# Reading the interface between a minibinder and a bacterial ferredoxin

The target is a bacterial ferredoxin: MKLAAREELCSGCRACELVCSMKNFSQPNPKRSAVRVAGAFPAPGRFSIVYCDQCGVCAEVCPVEAIRKVDGHYEIDADLCTGCMVCVDECPHGAMFSHPDDDVPFKCVACGECVAYCPRQALVDEDGEVAWAGVEAKKRAV

The starting binder has 72 residues: GGHRYIESDKERKKMADVLQFYILIIEKKYGNMSEEFKKYFNFKEYKKMLKKDGISKDSISLLEEWFKYNFQ

Backbone model:
């Protein structure tokens, strides 16, 4: 799964933030989402999407090598992580996050939920592996 | 955020399915309404669909918190 964004298609609904945080933290909480949507001022109706492209800069800067490539994406090993947050500061996309209740940062793990459930298909899997759930939703919209 | 969690993976998926379904209905009826999206999104309708699909009161309460955060 290789995440990419088509920001011109985004409606700003933030469904991607809900499904990401629900999948990965069991909470419908935008502060635990590894994908984020913001308005692109001064362009009304335009949105920017912050997402991880799995570039691996976080793995390069980690002083304890706690971030490793697994199945084509990068994951944080919580047992090795010291909580220094260097990877948060150094992410070139701003797509590495911390939460005040957690000692370990979090990032996108390429799960594909945001791609599957984006109503506008503004988030895509360039590998074509994630099925868009909207096929079933359109059948129900009769 | 609190420490309340959606404890059922089945409910989690169904909440996501129903959300996408409702948003697609809105877009089919009103077109691409990016600046107007929150004008047409009615949490009461989303809640009604979730109740019909058997989603628990606790999980719906968590989604009400999400709605208030996103649409205030």
């Amino acid at each position: 799964m290789k995440l990419a964004a088509r920001e011109e298609l985004c409606s700003g609904c933030r469904a991607c933030e809900l499904v990401c945080s629900m999948k990965n933290f069991s909470q419908p909480n935008p502060k635990r989402s590894a994908v984020r949507v913001a308005g692109a001022f001064p362009a009304p109706g335009r949105f920017s999407i912050v997402y991880c492209d799995q570039c691996g800069v976080c793995a390069e800067v980690c002083p304890v090598e706690a971030i490793r490539k697994v199945d084509g994406h990068y994951e944080i090993d919580a047992d090795l992580c010291t909580g220094c947050m260097v990877c948060v500061d150094e992410c070139p996309h701003g797509a590495m996050f911390s939460h005040p209740d957690d000692d370990v940062p979090f990032k996108c793990v390429a799960c594909g939920e945001c791609v599957a459930y984006c109503p506008r298909q503004a988030l895509v899997d360039e590998d074509g592996e994630v099925a868009w759930a909207g096929v079933e939703a359109k059948k129900r919209a009769v | 955020g609190g420490h309340r969690y959606i404890e059922s993976d089945k409910e989690r998926k169904k909440m996501a399915d129903v959300l996408q379904f409702y948003i697609l209905i809105i877009e089919k009826k009103y077109g691409n309404m990016s600046e107007e999206f929150k004008k047409y999104f009615n949490f009461k309708e989303y809640k009604k669909m979730l109740k019909k699909d058997g989603i628990s009161k606790d999980s719906i309460s968590l989604l009400e918190e999400w709605f208030k955060y996103n649409f205030q």

Every structure and change in binding described here is a computational prediction, not an observation.

The binder's first helix lies across the target's Ala15, Leu18, Met22, Tyr117 and Pro119, reaching Trp132 and the helix bearing Ala137 to Ala141. Its N-terminal loop runs beside target Ser26 to Pro28, and its third helix meets target Arg14, Leu18, Pro28 and Pro30. Each trial edits the reference, meaning the best design so far.

## Trial 1: Q20W/F21Y

Does Q20W/F21Y improve binding over the reference? No, predicted binding is on a par.

In the first helix, binder Gln20 hydrogen-bonds to the backbone of target Ala116, Tyr117 and Gly134. Tryptophan trades those bonds for new packing on target Pro119, Trp132 and Ala137. Next door, tyrosine keeps only Ala141 of the phenylalanine's target partners, losing Ala137 and Arg140. Gains and losses may cancel, and the reference stands.

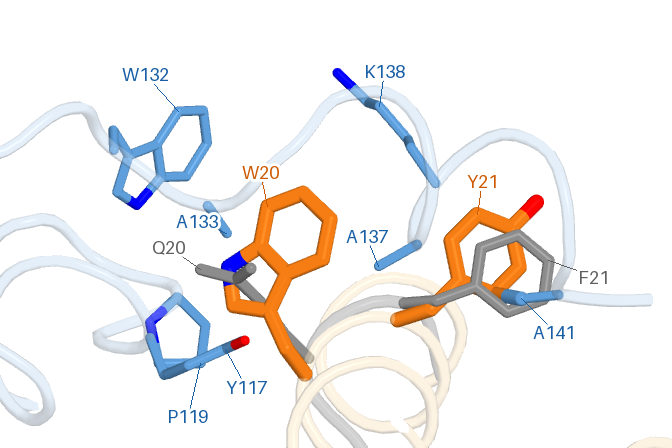
Q20W/F21Y near target Tyr117, Trp132 and Ala141, with old side chains gray, new ones orange and target residues blue. Only one of the repeated predictions is pictured each time, with dashes for its possible hydrogen bonds; only those that persist from model to model count as bonds in the text.

## Trial 2: R12K/E27Y

Would you expect R12K/E27Y to destabilise the complex? Yes, it is predicted to be far less stable.

Both first-helix residues form salt bridges in the reference, binder Arg12 with target Glu113 and binder Glu27 with target Arg120. Lysine keeps its charge with less reach, while tyrosine gives up the charge altogether. The variant has no reliable pose, so we cannot tell which matters.

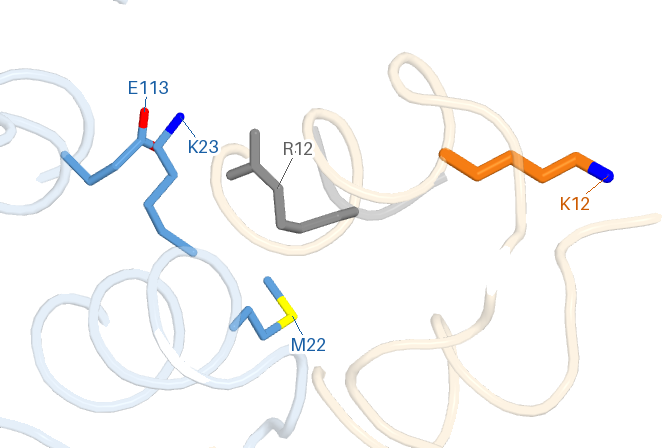
R12K, laid onto the reference pose, near target Met22, Lys23 and Glu113.

## Trial 3: Y5Q/D17Y

Does Y5Q/D17Y impair binding? Yes, predicted binding is severely impaired.

Binder Tyr5, in the N-terminal loop, rests on target Ser26 and Gln27, while binder Asp17, in the first helix, hydrogen-bonds to target Tyr117. Losing a ring at one site or adding bulk at the other could be responsible, but the variant's placement is too uncertain to say.

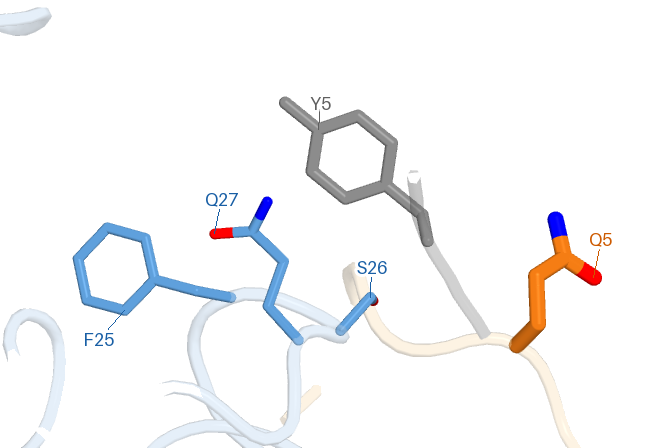
Y5Q, laid onto the reference pose, beside target Phe25, Ser26 and Gln27.

## Trial 4: K28R/S34P

True or false: with K28R/S34P, the binder falls short of the reference. True, it is predicted to bind far less well.

Binder Lys28, in the first helix, has no lasting target contact, and Ser34, in the following loop, sits against target Gly45. Proline restricts the backbone and might reshape that loop, though no dependable pose emerges to test the idea.

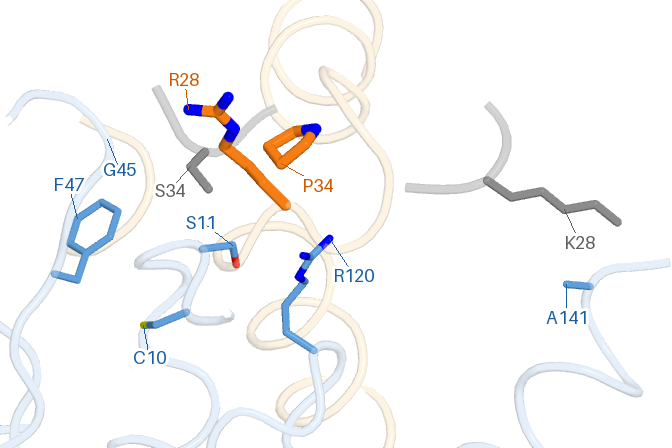
K28R/S34P, laid onto the reference pose, with target Ser11, Gly45 and Arg120.

## Trial 5: I6T

Can I6T improve on the reference? No, predicted binding declines sharply.

Binder Ile6 packs against target Met22 and Pro28 while its backbone pairs with target Ser26. Threonine is also branched, but smaller and polar. The model cannot place this variant with confidence, which suggests that the loop needs a nonpolar anchor here.

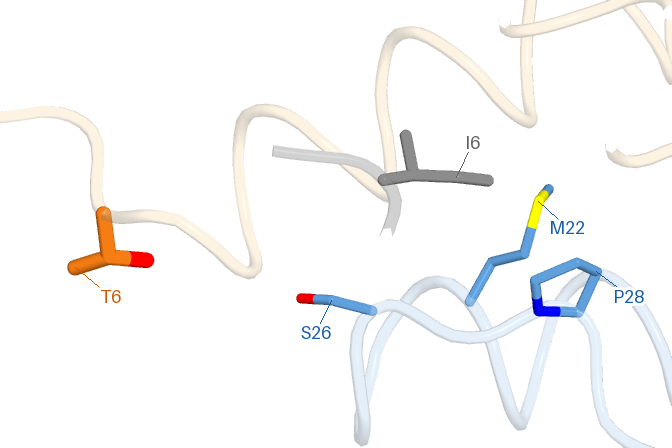
I6T, laid onto the reference pose, among target Met22, Ser26 and Pro28.

## Trial 6: Q20M/D53A

Should Q20M/D53A destabilise the complex? No, it is predicted to be greatly stabilised.

Binder Met20 gives up glutamine's hydrogen bonds and packs among target Tyr117, Pro119, Trp132, Gly134 and Ala137. A flexible, nonpolar chain plausibly suits this ring-lined pocket. In the second helix, Ala53 loses aspartate's salt bridge to target Arg140, but binder Asp17 takes up that partner, and binder Val18 meets target Ala141. Neither edit can be credited alone, and both enter the new reference.

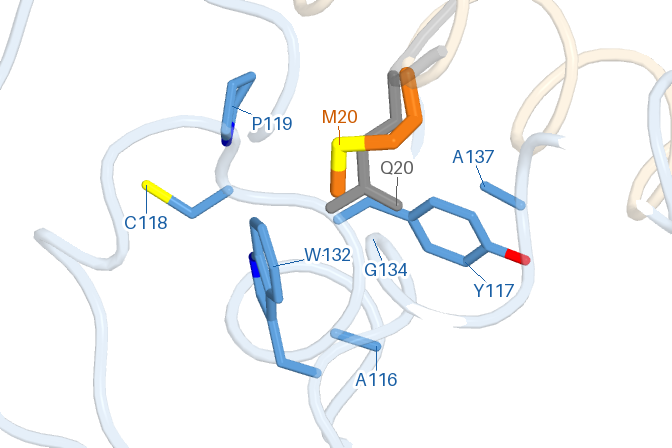
Q20M among target Tyr117, Pro119, Trp132, Gly134 and Ala137.

## Trial 7: E35L

Does E35L harm binding? No, predicted binding is left intact.

Glutamate and leucine at this binder loop position both lie against target Pro44 and Gly45. The charge appears dispensable, yet a greasier side chain brings no clear gain. The reference keeps Glu35.

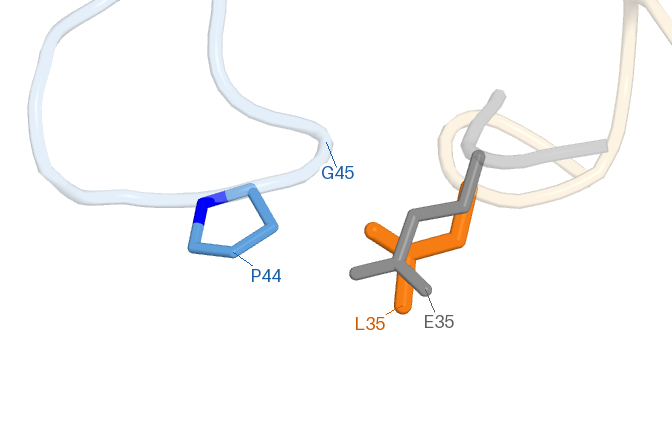
E35L beside target Pro44 and Gly45.

## Trial 8: K13W/N32Q

True or false: K13W/N32Q weakens binding. True, and the predicted loss is large.

Binder Lys13, in the first helix, only grazes target Tyr117, and binder Asn32, in a loop, just brushes target Arg120. Tryptophan replaces a charge with a bulky ring, while glutamine lengthens an amide. The variant finds no reliable pose, and such light contacts do not explain why.

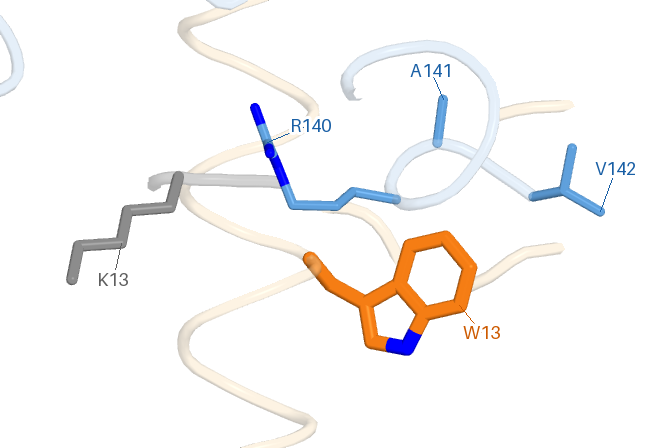
K13W, laid onto the reference pose, near target Arg140, Ala141 and Val142.

## Trial 9: F21M/S34Y

Does F21M/S34Y bind better than the reference? No, predicted binding declines.

Binder Phe21 now packs on target Lys138 and Ala141, and methionine retains only Ala141. In the loop, Ser34 rests on target Ser11, whereas tyrosine skims target Glu8, Cys10, Ser11, Gly45 and Phe47 without settling on any. Either loss of packing could contribute.

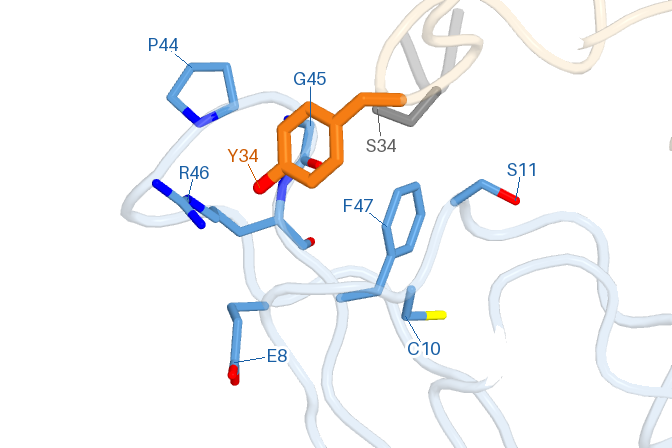
S34Y near target Glu8, Cys10, Ser11, Gly45 and Phe47.

## Trial 10: F21A/Y46G

Would F21A/Y46G make the complex less stable? Yes, much less, according to the prediction.

Binder Ala21 keeps target Lys138 but loses Ala141, and binder Leu19 parts from target Ala15. Binder Tyr46 makes only faint contact with target Leu18, but glycine removes its ring and tends to loosen helices. The cost could lie in the binder's second helix as well as at the interface.

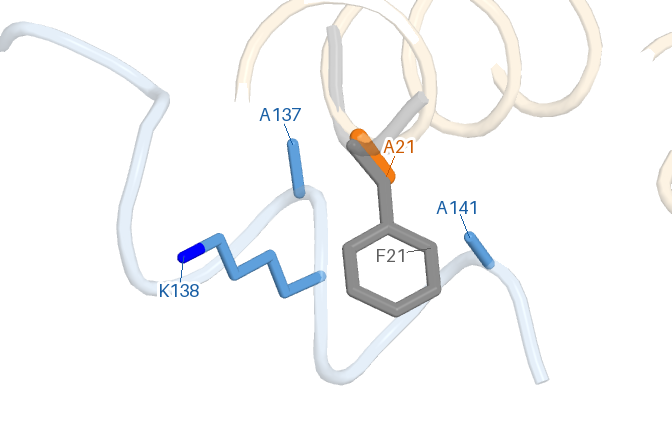
F21A facing target Ala137, Lys138 and Ala141.

## Trial 11: M20V

Is binding impaired by M20V? Yes, the model predicts a large loss.

Binder Val20 still touches target Tyr117 and Trp132 but loses Pro119, Gly134 and Ala137. A new hydrogen bond from binder Tyr69 to target Lys31 does not compensate. Both side chains are nonpolar, so the pocket probably needs reach, which glutamine and tryptophan also have. Valine is a poorer helix former, too.

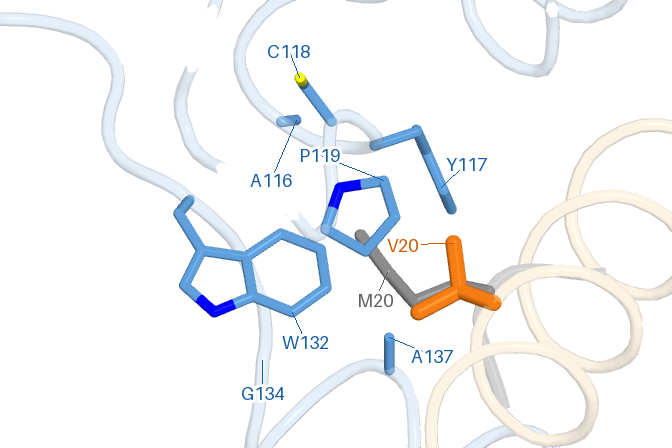
M20V among target Tyr117, Pro119, Trp132, Gly134 and Ala137.

## Trial 12: F21Y/L24A

True or false: F21Y/L24A binds less well than the reference. True, predicted binding is far weaker.

Binder Tyr21 keeps target Lys138 but loses Ala141. One helical turn along, binder Leu24 lies against target Trp132, which alanine no longer reaches. Tyr21 was tolerated in trial 1, making the lost leucine the likelier cause, although the backgrounds differ.

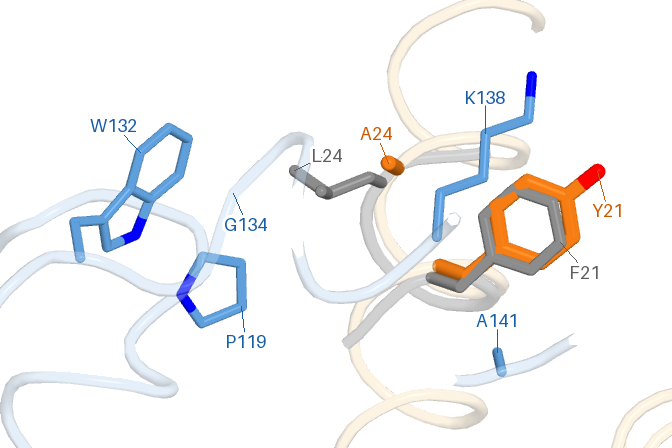
F21Y/L24A near target Trp132, Lys138 and Ala141.

## Trial 13: L62H

Does L62H strengthen binding? No, predicted binding falls steeply.

Binder Leu62, in the third helix, packs against target Pro28, which the more polar histidine scarcely meets. The binder's N-terminal loop also rearranges its contacts, and its Asn70 loses target Arg14. Leucine on proline may therefore help seat the whole helix.

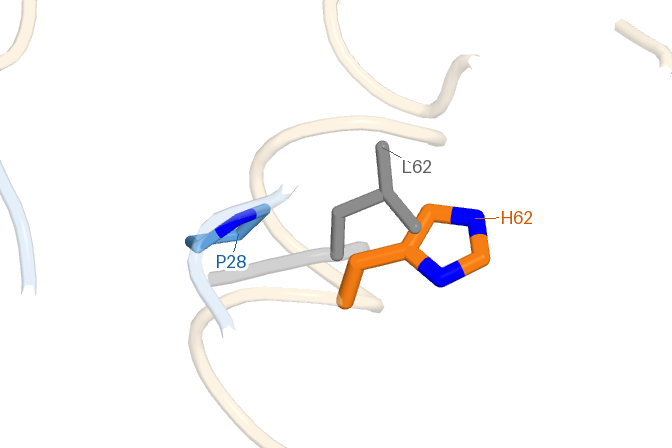
L62H beside target Pro28.

## Trial 14: N70Q

Would you expect N70Q to unsettle the complex? No, predicted stability stays about the same.

Near the end of the third helix, binder Asn70 hydrogen-bonds to target Arg14. The longer glutamine still packs there but bonds to the backbone of target Cys13 instead. One polar contact seems to substitute for another, and Asn70 stays.

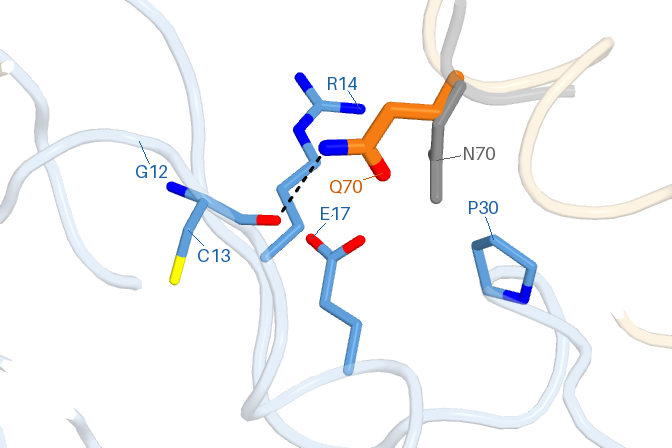
N70Q near target Cys13 and Arg14.

## Trial 15: W66F

Does W66F impair binding? No, it improves predicted binding.

In the third helix, binder Trp66 contacts target Leu18, Pro28 and Pro30. Phenylalanine keeps these and adds target Arg14, Glu17 and Asn29, while binder Phe67 gains target Leu18. The smaller ring apparently fits more snugly, and this variant becomes the reference.

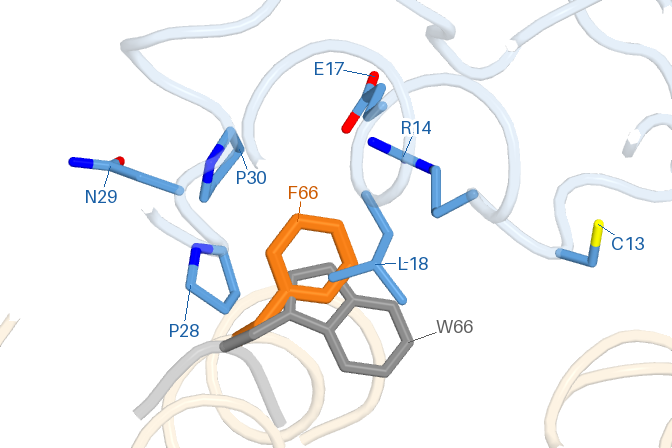
W66F among target Arg14, Glu17, Leu18, Pro28, Asn29 and Pro30.

## Trial 16: K13L

True or false: K13L costs the binder some of its grip. True, it is predicted to bind far less well.

Binder Lys13 hardly touches target Tyr117, yet the leucine variant has no trustworthy pose. The contacts leave this unexplained. Leucine, like tryptophan in trial 8, removes a positive charge, which may be what matters.

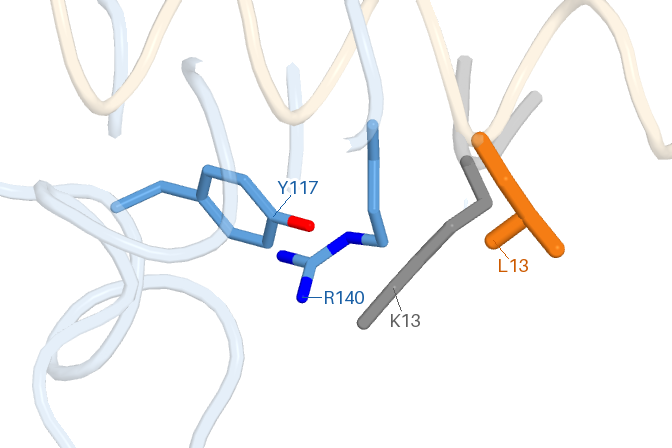
K13L, laid onto the reference pose, near target Tyr117 and Arg140.

## Trial 17: I6V/F21M

Is binding better with I6V/F21M? Yes, predicted binding improves.

Binder Val6 loses target Met22 but keeps Pro28 and the backbone pairing with Ser26. It has the shape of the earlier threonine without the hydroxyl, supporting a need for nonpolar character. Binder Met21 adds target Ala137 to Lys138 and Ala141. Meanwhile, binder Arg12 leaves target Glu113 and the like-charged Lys23, and hydrogen-bonds to the backbone of target Met22.

Met21 also appeared in the weaker variant of trial 9, so its effect depends on context or was masked there. Both edits enter the reference, with their shares unresolved.

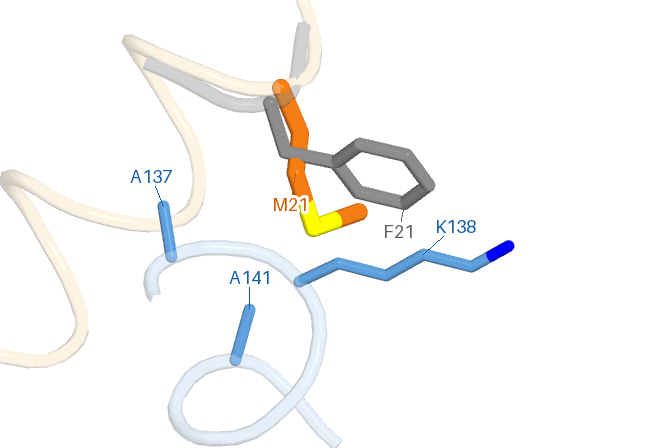
F21M against target Ala137, Lys138 and Ala141.

## Trial 18: K13R

Would K13R destabilise the complex? No, predicted stability is essentially unchanged.

In this reference, binder Lys13 forms a salt bridge with target Glu113. Arginine preserves it and adds a hydrogen bond to target Tyr117, but approaches the like-charged target Arg140, perhaps offsetting the gain. The tie fits a preference for positive charge here, and Lys13 stays.

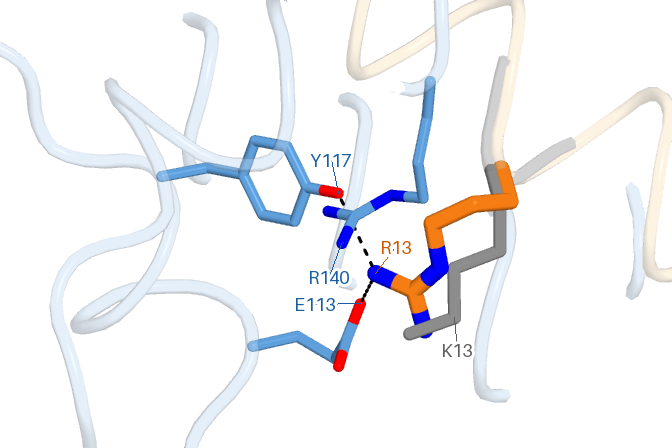
K13R among target Glu113, Tyr117 and Arg140.

## What this target wants

The best design is the one from trial 17, carrying I6V/Q20M/F21M/D53A/W66F: GGHRYVESDKERKKMADVLMMYILIIEKKYGNMSEEFKKYFNFKEYKKMLKKAGISKDSISLLEEFFKYNFQ

It is predicted to bind far better than the start, with a confidently modelled interface.

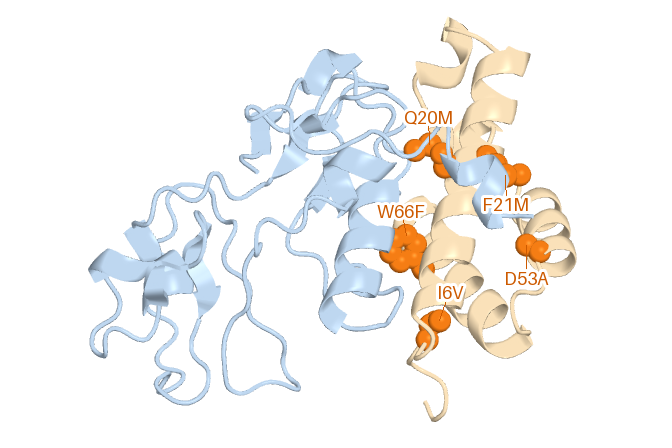
The final complex, with the target pale blue, the binder pale orange and the side chains that differ from the start as orange spheres.

Along the binder's first helix, the predictions favor a long, flexible, nonpolar side chain at position 20, between target Tyr117, Pro119 and Trp132. Leu24 adds packing on Trp132, and methionine or phenylalanine at 21 covers target Lys138 and Ala141. Charged partners flank this patch, with lysine or arginine at binder 13 facing target Glu113, and binder Asp17 meeting target Tyr117 and Arg140.

Around target Pro28, they favor a nonpolar branched residue at binder position 6, leucine at 62 and phenylalanine rather than tryptophan at 66. Either amide serves at binder 70, beside target Arg14, and position 35 accepts glutamate or leucine.

The predictions argue against shortening position 20 to valine, putting polar residues at 6 or 62, and replacing the charge at 13 with a hydrophobic group. Alanine at 21 or 24, glycine at 46, and proline or tyrosine at 34 also call for caution, although each was tried only alongside another edit.